# Tuning a nanobody against a MarR family regulator

The target is a bacterial transcriptional regulator of the MarR family.

Target sequence: MGEEKDLLSGDYRALAEFRYQIRKFLRFSEEAARTAGLEPQQHQLLLAVKGLPEGARATIGEIADRLQIQHHSTVELVDRLEQHGYVNRKRSDRDKREVLIVLTPKSERILRELSVHHQELLLEHGTSLVTSLKKSMNAKDRGKKEKSAPAKLKSRAAAAQD

Starting nanobody, numbered sequentially along its chain: QVQLQESGGGLVQPGGSLRLSCAASGSIFRLSIVGWYRQAPGKQRELVAAIIGATAANYADSVKGRFTISRDNAKNTVYLQMNSLKPEDTAVYYCTAFTFLTAGYYWGQGTQVTVSS

Predicted complex (target, then binder):
């Protein structure tokens, strides 16, 4: 069908707005992590370990997959976290050759504080992110709005920059 | 918009204490990262302390153990308790807030702190 070749300007604006909302959230989250004394990647690792599905094992390989980074980069990150008392390595009871990464009470307290704050932030201000995602996924509704509105140019560029 | 108003600065003897206050407008303050910066004459502005949530705070090494940042969200106010003040703490102290909505910093006008005999 020809509609896949004819994106409307509203479709571009929705895609751009979604990326903008993501970047704002990530920038805020990075500043929050630094305020709590963590590098952003350290925060991401702690959250990934804590948020593993029930029954999943916190191996270096699993963490690397969850973070979408290389195995050796994950080892280096874990080393720095262990050196500063944020995680420990523990041998698995199941397989003594398997090493699991465990959060310390220190990192659990910091992660809880950040996570509660981020949840409240999303509850109060997350609507714009949800809306921009929905608009990006629903090109049919964007097309309907463009087609049913009179041909007047509106300042959609300003809205996309929010 | 967030507006920030500092108070509590002044002249104090070495070893003394001061408590700075920063009143913020708007309910959005509660979810902001708030903090204090200072600038001494001829020097660059530096972070003193910042806080997110109730207890997650970061301090400059030069003030650790002597200064305490805290916030009262019901009053939209952030505080800096400064103990054991030294002449090198003399500076203009600026309240800051980093907000999600703009992903940017707001700054107060500053309050002078002078530690001198």
């Amino acid at each position: 069908m020809g509609e896949e070749k004819d994106l409307l300007s509203g479709d571009y604006r929705a895609l751009a707005e979604f990326r903008y909302q993501i970047r704002k959230f990530l920038r805020f989250s990075e500043e929050a992590a630094r305020t709590a004394g963590l590098e952003p990647q350290q925060h991401q690792l702690l959250l990934a370990v804590k948020g593993l599905p029930e029954g999943a094992r916190a191996t270096i390989g699993e963490i690397a997959d969850r973070l979408q980074i290389q195995h050796h980069s994950t080892v280096e990150l874990v080393d720095r976290l262990e050196q500063h008392g944020y995680v420990n390595r523990k041998r698995s009871d199941r397989d003594k050759r398997e090493v699991l990464i465990v959060l310390t009470p220190k990192s659990e307290r910091i992660l809880r504080e950040l996570s509660v704050h981020h949840q409240e932030l999303l509850l109060e201000h997350g609507t714009s992110l949800v809306t921009s995602l929905k608009k990006s996924m629903n090109a049919k509704d964007r097309g309907k709005k463009e087609k049913s509105a009179p041909a007047k140019l509106k300042s959609r560029a300003a809205a996309a920059q929010d | 918009q967030v507006q920030l108003q500092e108070s509590g600065g002044g002249l104090v003897q070495p070893g003394g204490s001061l408590r700075l206050s920063c009143a913020a407008s708007g309910s959005i303050f509660r979810l902001s990262i708030v903090g204090w910066y200072r600038q001494a004459p001829g020097k660059q502005r530096e972070l003193v302390a910042a806080i997110i949530g109730a207890t997650a705070a970061n301090y400059a090494d030069s003030v650790k153990g002597r200064f305490t940042i805290s916030r009262d969200n019901a009053k939209n106010t952030v505080y800096l308790q400064m103990n054991s003040l030294k002449p090198e703490d003399t500076a203009v102290y600026y309240c800051t807030a980093f907000t999600f909505l703009t992903a940017g910093y707001y700054w107060g006008q500053g309050t002078q702190v002078t530690v001198s005999s």

All structures and binding effects described here are computed rather than measured.

## Candidate 1: A50T + I51L + N58G

In the nanobody's CDR2 loop, N58 rests against target T35, which A50 and I51 only graze. Computed binding stays about level, and the starting design is kept.

T50 now meets T35, while L51 and G58 make no lasting contact. Binder I52 reaches target A36, but the loop loses its backbone hydrogen bonds to target E113. These effects may cancel.

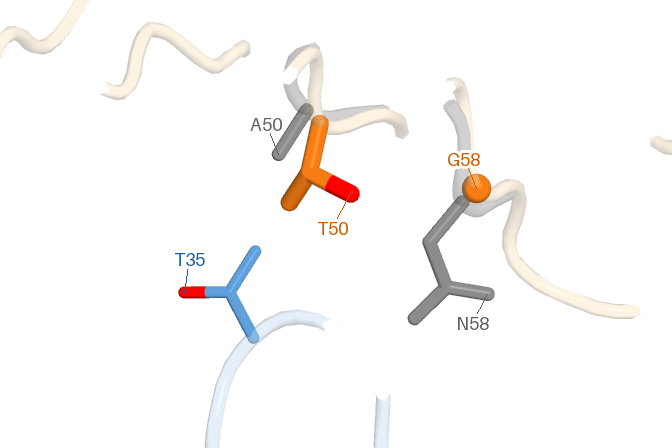
N58G and A50T beside target T35, with the old binder laid onto the new pose; old side chains are gray, new ones orange and target residues blue. Only one of the repeated predictions is pictured each time, with dashes for its possible hydrogen bonds; the text counts only contacts that most of the models share.

## Candidate 2: R30L + F100W + G104D

R30 in CDR1 forms salt bridges with target E120 and E124. In CDR3, F100 nestles among target K24, F25, F28, L121 and H125, while G104 has no regular partner. The modelled interface deteriorates.

W100 keeps those neighbors and adds target L122, but neither L30 nor D104 engages the target. Removing a positive charge beside glutamates is a plausible cost.

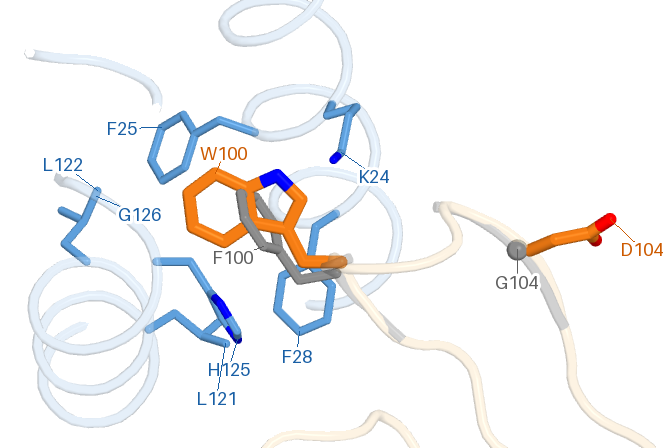
F100W and G104D, with target residues including F25, F28, L121 and L122.

## Candidate 3: A54P + A56L

In CDR2, the backbone of A54 hydrogen-bonds to target E113, and A56 touches target A36 and E113. The result is a large predicted gain, making this the best design so far.

L56 extends to target L114, and binder L31 settles against target H117. Better filling of a partly hydrophobic site probably outweighs the backbone bonds to E113 lost at binder positions 54 and 55. Proline may also help by stiffening the loop.

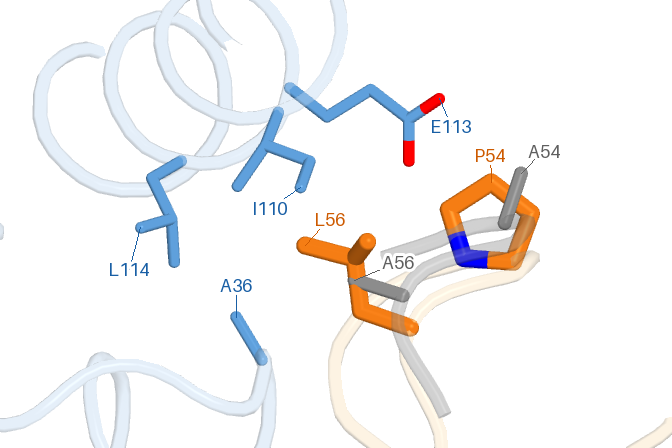
A56L and A54P with target A36, I110, E113 and L114.

## Candidate 4: I52V + F98K + A103V

I52 in CDR2 lies against target F28, A32, T35 and H117. In CDR3, F98 covers target R27, F28 and E31, while A103 touches target K24 and makes a backbone hydrogen bond to R27. Computed binding goes up, and all three changes are carried forward.

V52 gives up only F28, K98 forms a salt bridge with E31, and V103 leans on R27. Binder F100 gains a backbone bond to R27. The new charge pair may contribute, though its effect is not isolated.

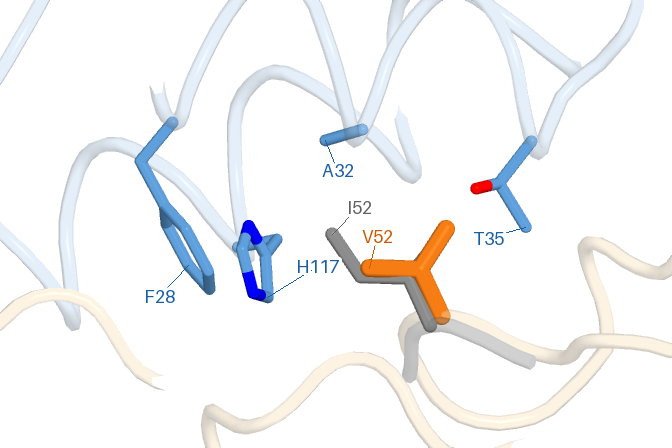
I52V among target F28, A32, T35 and H117.

## Candidate 5: G53E + L56Y + T102K

Binder G53 brushes target H117, and L56 sits among target A36, I110, E113 and L114. In CDR3, the T102 backbone bonds to target R27. A large predicted loss follows.

Y56 hydrogen-bonds to the I110 backbone but leaves L114, while E53 and K102 make only faint contact. Binder K98 loses its salt bridge. Tyrosine may be too bulky here, and E53 brings a negative charge near target E113.

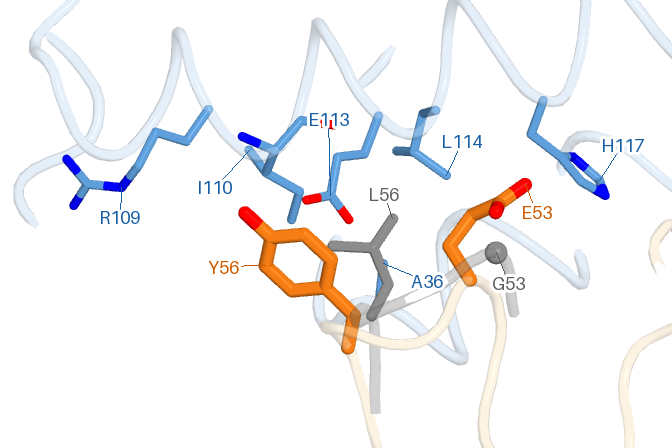
L56Y and G53E near target I110, E113, L114 and H117.

## Candidate 6: I51R + F100Q + V103R

Binder I51 grazes target T35, F100 occupies the patch around target F25, F28 and L121, and V103 contacts target R27. The modelled interface deteriorates sharply.

Q100 keeps the center of the patch but loses target K24 and H125 and the backbone bond to R27. R51 remains marginal, and R103 finds no stable partner. A polar amide is probably a poor substitute for a ring on this hydrophobic surface.

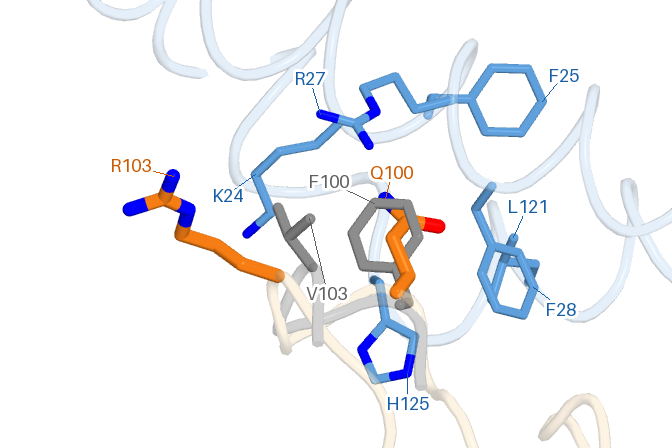
F100Q and V103R with target K24, F25, R27, F28, L121 and H125.

## Candidate 7: L56F + F100M + L101F

Binder L56 spans target A36, I110, E113 and L114. F100 covers the patch around target F25 and, like L101, touches target H125. Computed binding goes down steeply.

F56 loses L114, M100 loses H125 and the backbone bond to target R27, and F101 still meets H125. Position 100 may benefit from a flat ring that position 56 cannot easily accommodate.

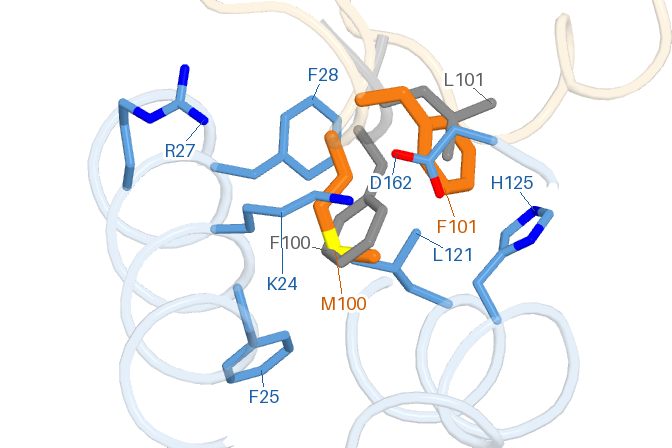
F100M and L101F near target F25, R27, F28, L121 and H125.

## Candidate 8: I28N + S32L + N58T

In CDR1, I28 lightly touches target E124 and S32 skims target F28. N58 in CDR2 rests on target T35. The modelled interface improves, and this becomes the best design so far.

N28 lies against E124 and hydrogen-bonds to it, T58 keeps T35, and L32 has no lasting contact. An amide suits a carboxylate better than isoleucine does, which may explain the gain. Binder K98 loses its salt bridge, suggesting that this pair is dispensable.

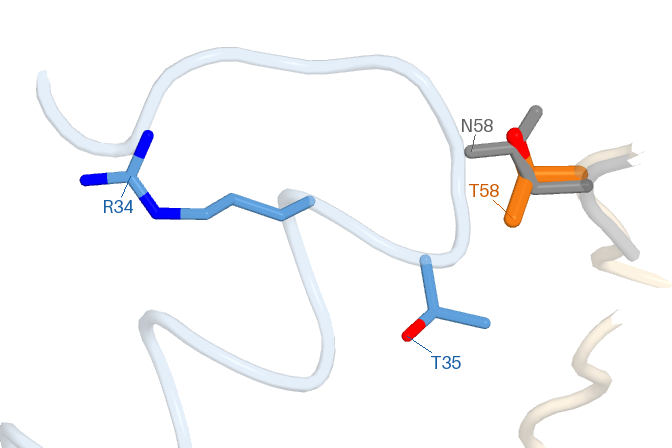
N58T beside target R34 and T35.

## Candidate 9: T55P + T58N + L101F

In the best design so far, T55 hydrogen-bonds to target E113 through both backbone and side chain. T58 contacts target T35, and L101 contacts target H125. The predicted loss is large.

P55 touches E113 without bonding to it, as expected of a residue lacking both a backbone NH and a hydroxyl. N58 only brushes target R34 and T35, while F101 keeps H125. A looser CDR2 attachment is one likely cause.

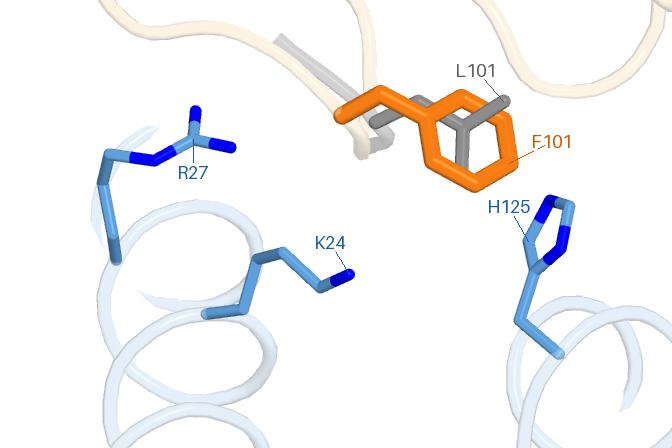
L101F with target K24, R27 and H125.

## Candidate 10: L31M + A50F

L31 in CDR1 makes a backbone hydrogen bond to target H117 and fits against target E120, L121 and E124. Binder A50 scarcely reaches target T35. Computed binding goes down.

M31 touches H117, E120 and L121 but loses the bond and the E124 contact. F50 adds bulk with no firmer hold on T35. Branched leucine may seat CDR1 better than flexible methionine.

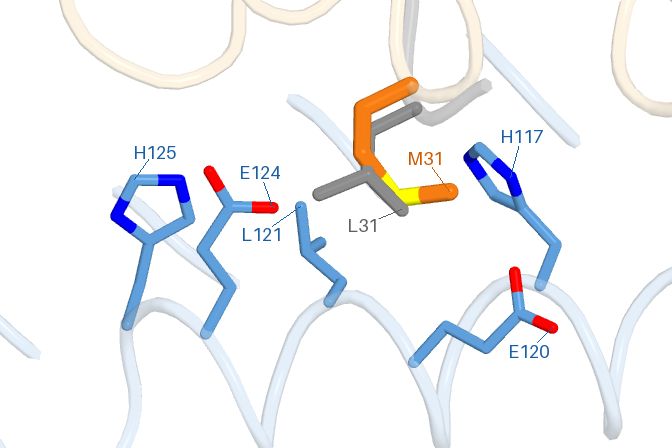
L31M near target H117, E120, L121 and E124.

## Candidate 11: L56N + K98Y

Binder L56 contacts target A36, I110, E113 and L114, and by now also has a backbone bond to E113. K98 just skims target F28 and E31. Computed binding is essentially unchanged, and neither change is kept.

N56 loses L114, retains the E113 bond, and adds hydrogen bonds to target R109 and the I110 backbone. Y98 lies on F28 and E31 and bonds to target R27. These additions may offset the lost hydrophobic contact.

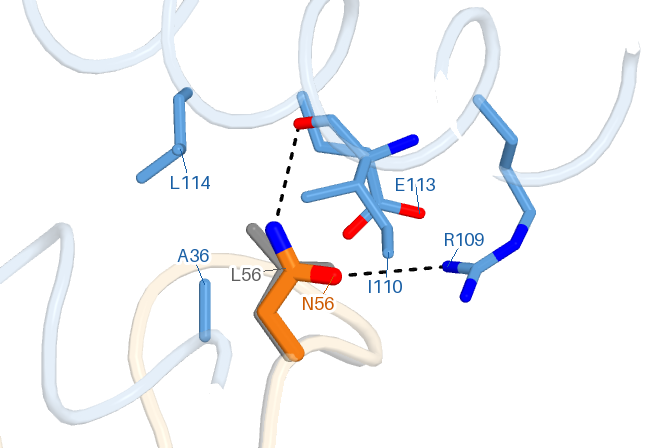
L56N among target A36, R109, I110, E113 and L114.

## Candidate 12: L56W + T99N + V103R

Binder L56 occupies its site by target E113 and L114. In CDR3, T99 makes a backbone bond to target R27, against which V103 rests. The modelled interface deteriorates markedly.

W56 hydrogen-bonds to E113 but leaves L114, and the backbone bonds at binder positions 55, 56 and 99 disappear. Binder R103 and K98 both lie near the positive R27. Charge repulsion and an oversized ring could each contribute.

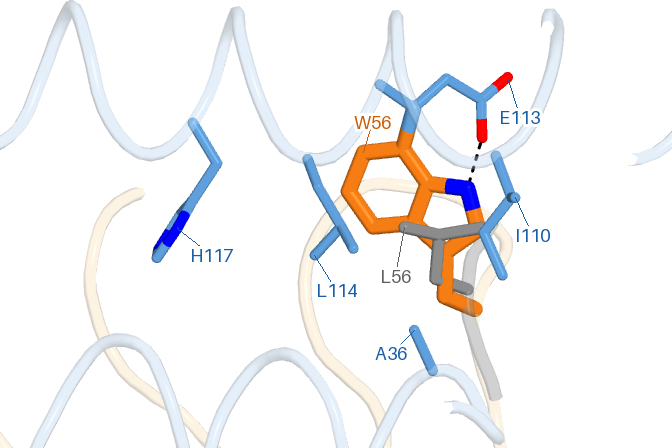
L56W with target A36, I110, E113, L114 and H117.

## Candidate 13: L56I + A57L

Binder L56 touches target A36, I110, E113 and L114, while its neighbor A57 grazes target T35. Computed binding goes down by a wide margin.

I56 keeps L114 but loses I110, and L57 makes no sustained contact. Binder positions 55 and 56 both lose their backbone bonds to E113. Isoleucine branches closer to the backbone than leucine and may distort the loop, although L57 could also be responsible.

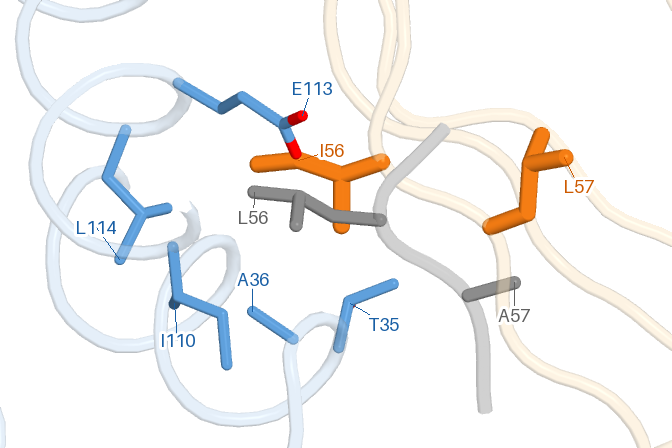
L56I and A57L beside target T35, A36, I110, E113 and L114.

## Candidate 14: T55G + T99N + T102I

Binder T55 hydrogen-bonds to target E113. The T99 backbone bonds to target R27, which T102 touches only lightly. The outcome is a predicted loss.

G55 and N99 retain only glancing contacts, while I102 takes over the backbone bond to R27. Since that bond is replaced, the missing bonds to E113 seem the likelier cost.

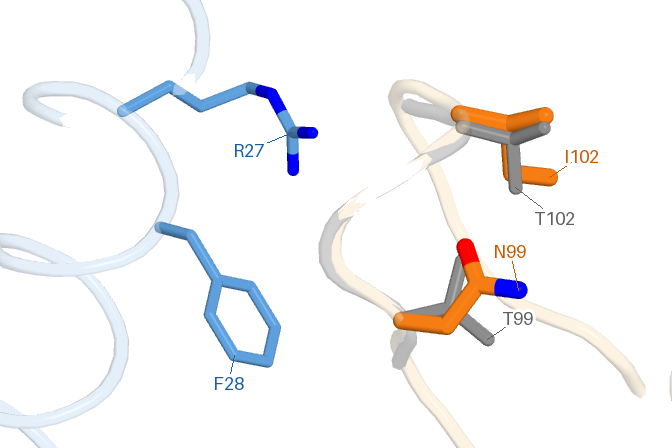
T99N and T102I with target R27 and F28.

## Candidate 15: I51L + G53L + T55A

In CDR2, I51 skims target T35, G53 brushes target E113 and H117, and T55 bonds to E113. Together the changes bring a large predicted loss.

L51 stays peripheral, L53 presses against E113 and H117, and A55 loses the hydrogen bonds. In CDR1, L31 loses its bond to H117 and I33 slips off T35. A side chain at position 53 may push the neighboring loop out of place.

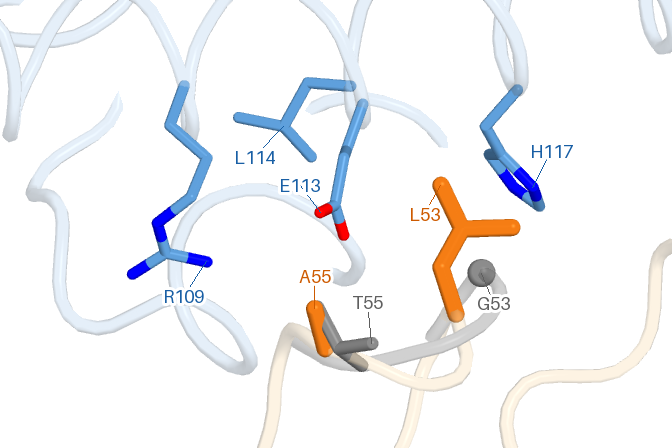
G53L and T55A near target R109, E113, L114 and H117.

## Candidate 16: I33Y + L56Y + L101F

I33 in CDR1 fits against target F28, E31, A32 and T35. Binder L56 sits by target A36 and L114, and L101 touches target H125. Computed binding goes down greatly.

The nanobody cannot be placed reliably on the target, so contacts cannot explain this result. Three larger aromatic side chains may simply fail to fit.

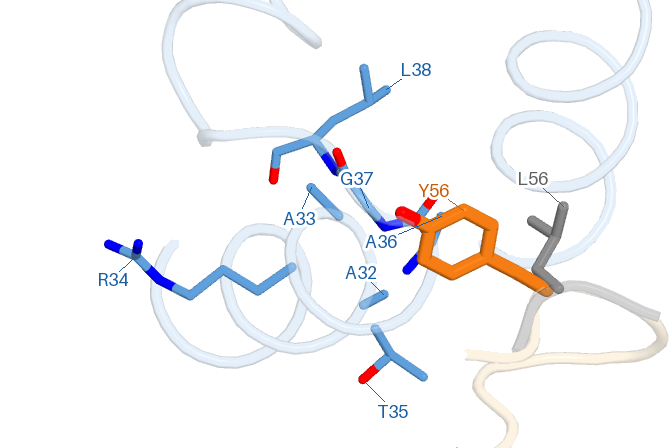
L56Y, with the variant laid onto the earlier design's pose, beside target residues A32 through L38.

## Candidate 17: R30T + L31G + I33R

In CDR1, R30 pairs with target E120, and L31 engages target H117, E120, L121 and E124. I33 covers target F28, E31, A32 and T35. The modelled interface deteriorates severely.

T30 and G31 hardly reach the target. R33 forms a salt bridge with E31 and a hydrogen bond to T35 but leaves F28 and A32, and binder F100 and V103 lose their hold on target R27. The new polar links apparently cannot replace the lost packing and the R30 salt bridge.

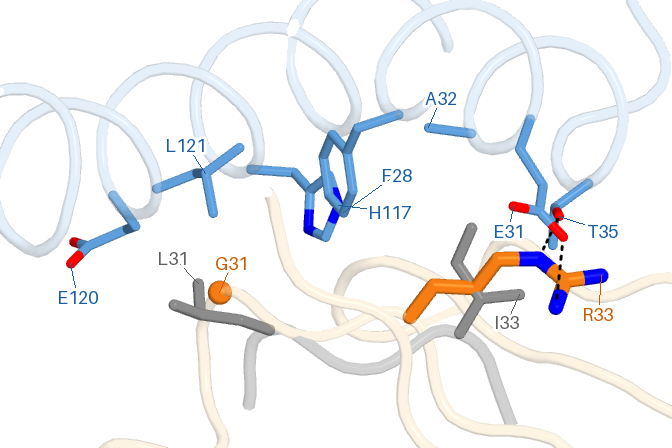
I33R and L31G with target F28, E31, T35, H117 and L121.

## The resulting design

Candidate 8 is the best overall. It carries I28N + S32L + I52V + A54P + A56L + N58T + F98K + A103V and shows a large predicted gain over the start, with a confidently modelled interface.

Final sequence: QVQLQESGGGLVQPGGSLRLSCAASGSNFRLLIVGWYRQAPGKQRELVAAIVGPTLATYADSVKGRFTISRDNAKNTVYLQMNSLKPEDTAVYYCTAKTFLTVGYYWGQGTQVTVSS

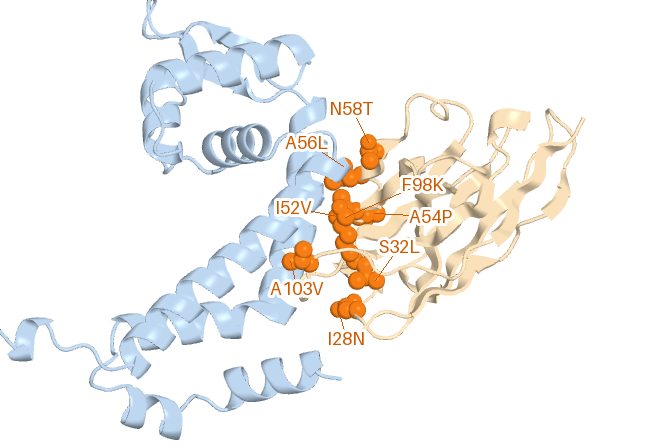
The whole final complex, with the target pale blue, the binder pale orange and side chains that differ from the start as orange spheres.

## What this target wants from a binder

The predictions favor closely fitted hydrophobic side chains against the target's helices, with polar partners for nearby glutamates. Every candidate combines changes, so preferences at single positions are inferences.

In CDR1, they favor leucine at 31 against target L121 and isoleucine at 33 against target F28 and A32. A hydrogen-bond donor at 28 and a positive charge at 30 complement target E124 and E120.

In CDR2, they favor compact V52 against target A32, T35 and H117, followed by glycine, proline and a threonine that bonds to target E113. Leucine suits position 56, where shape seems to matter: similarly branched asparagine is tolerated alongside K98Y, whereas isoleucine and aromatic residues appear only in large predicted losses.

In CDR3, they favor phenylalanine at 100 among target F25, F28, L121 and H125, leucine at 101, and an uncharged residue such as valine at 103 beside target R27.

The changes to avoid, by these predictions, are added bulk at binder positions 33 and 53, rings at 56 and 101, arginine at 103, and replacement of L31, T55 or F100.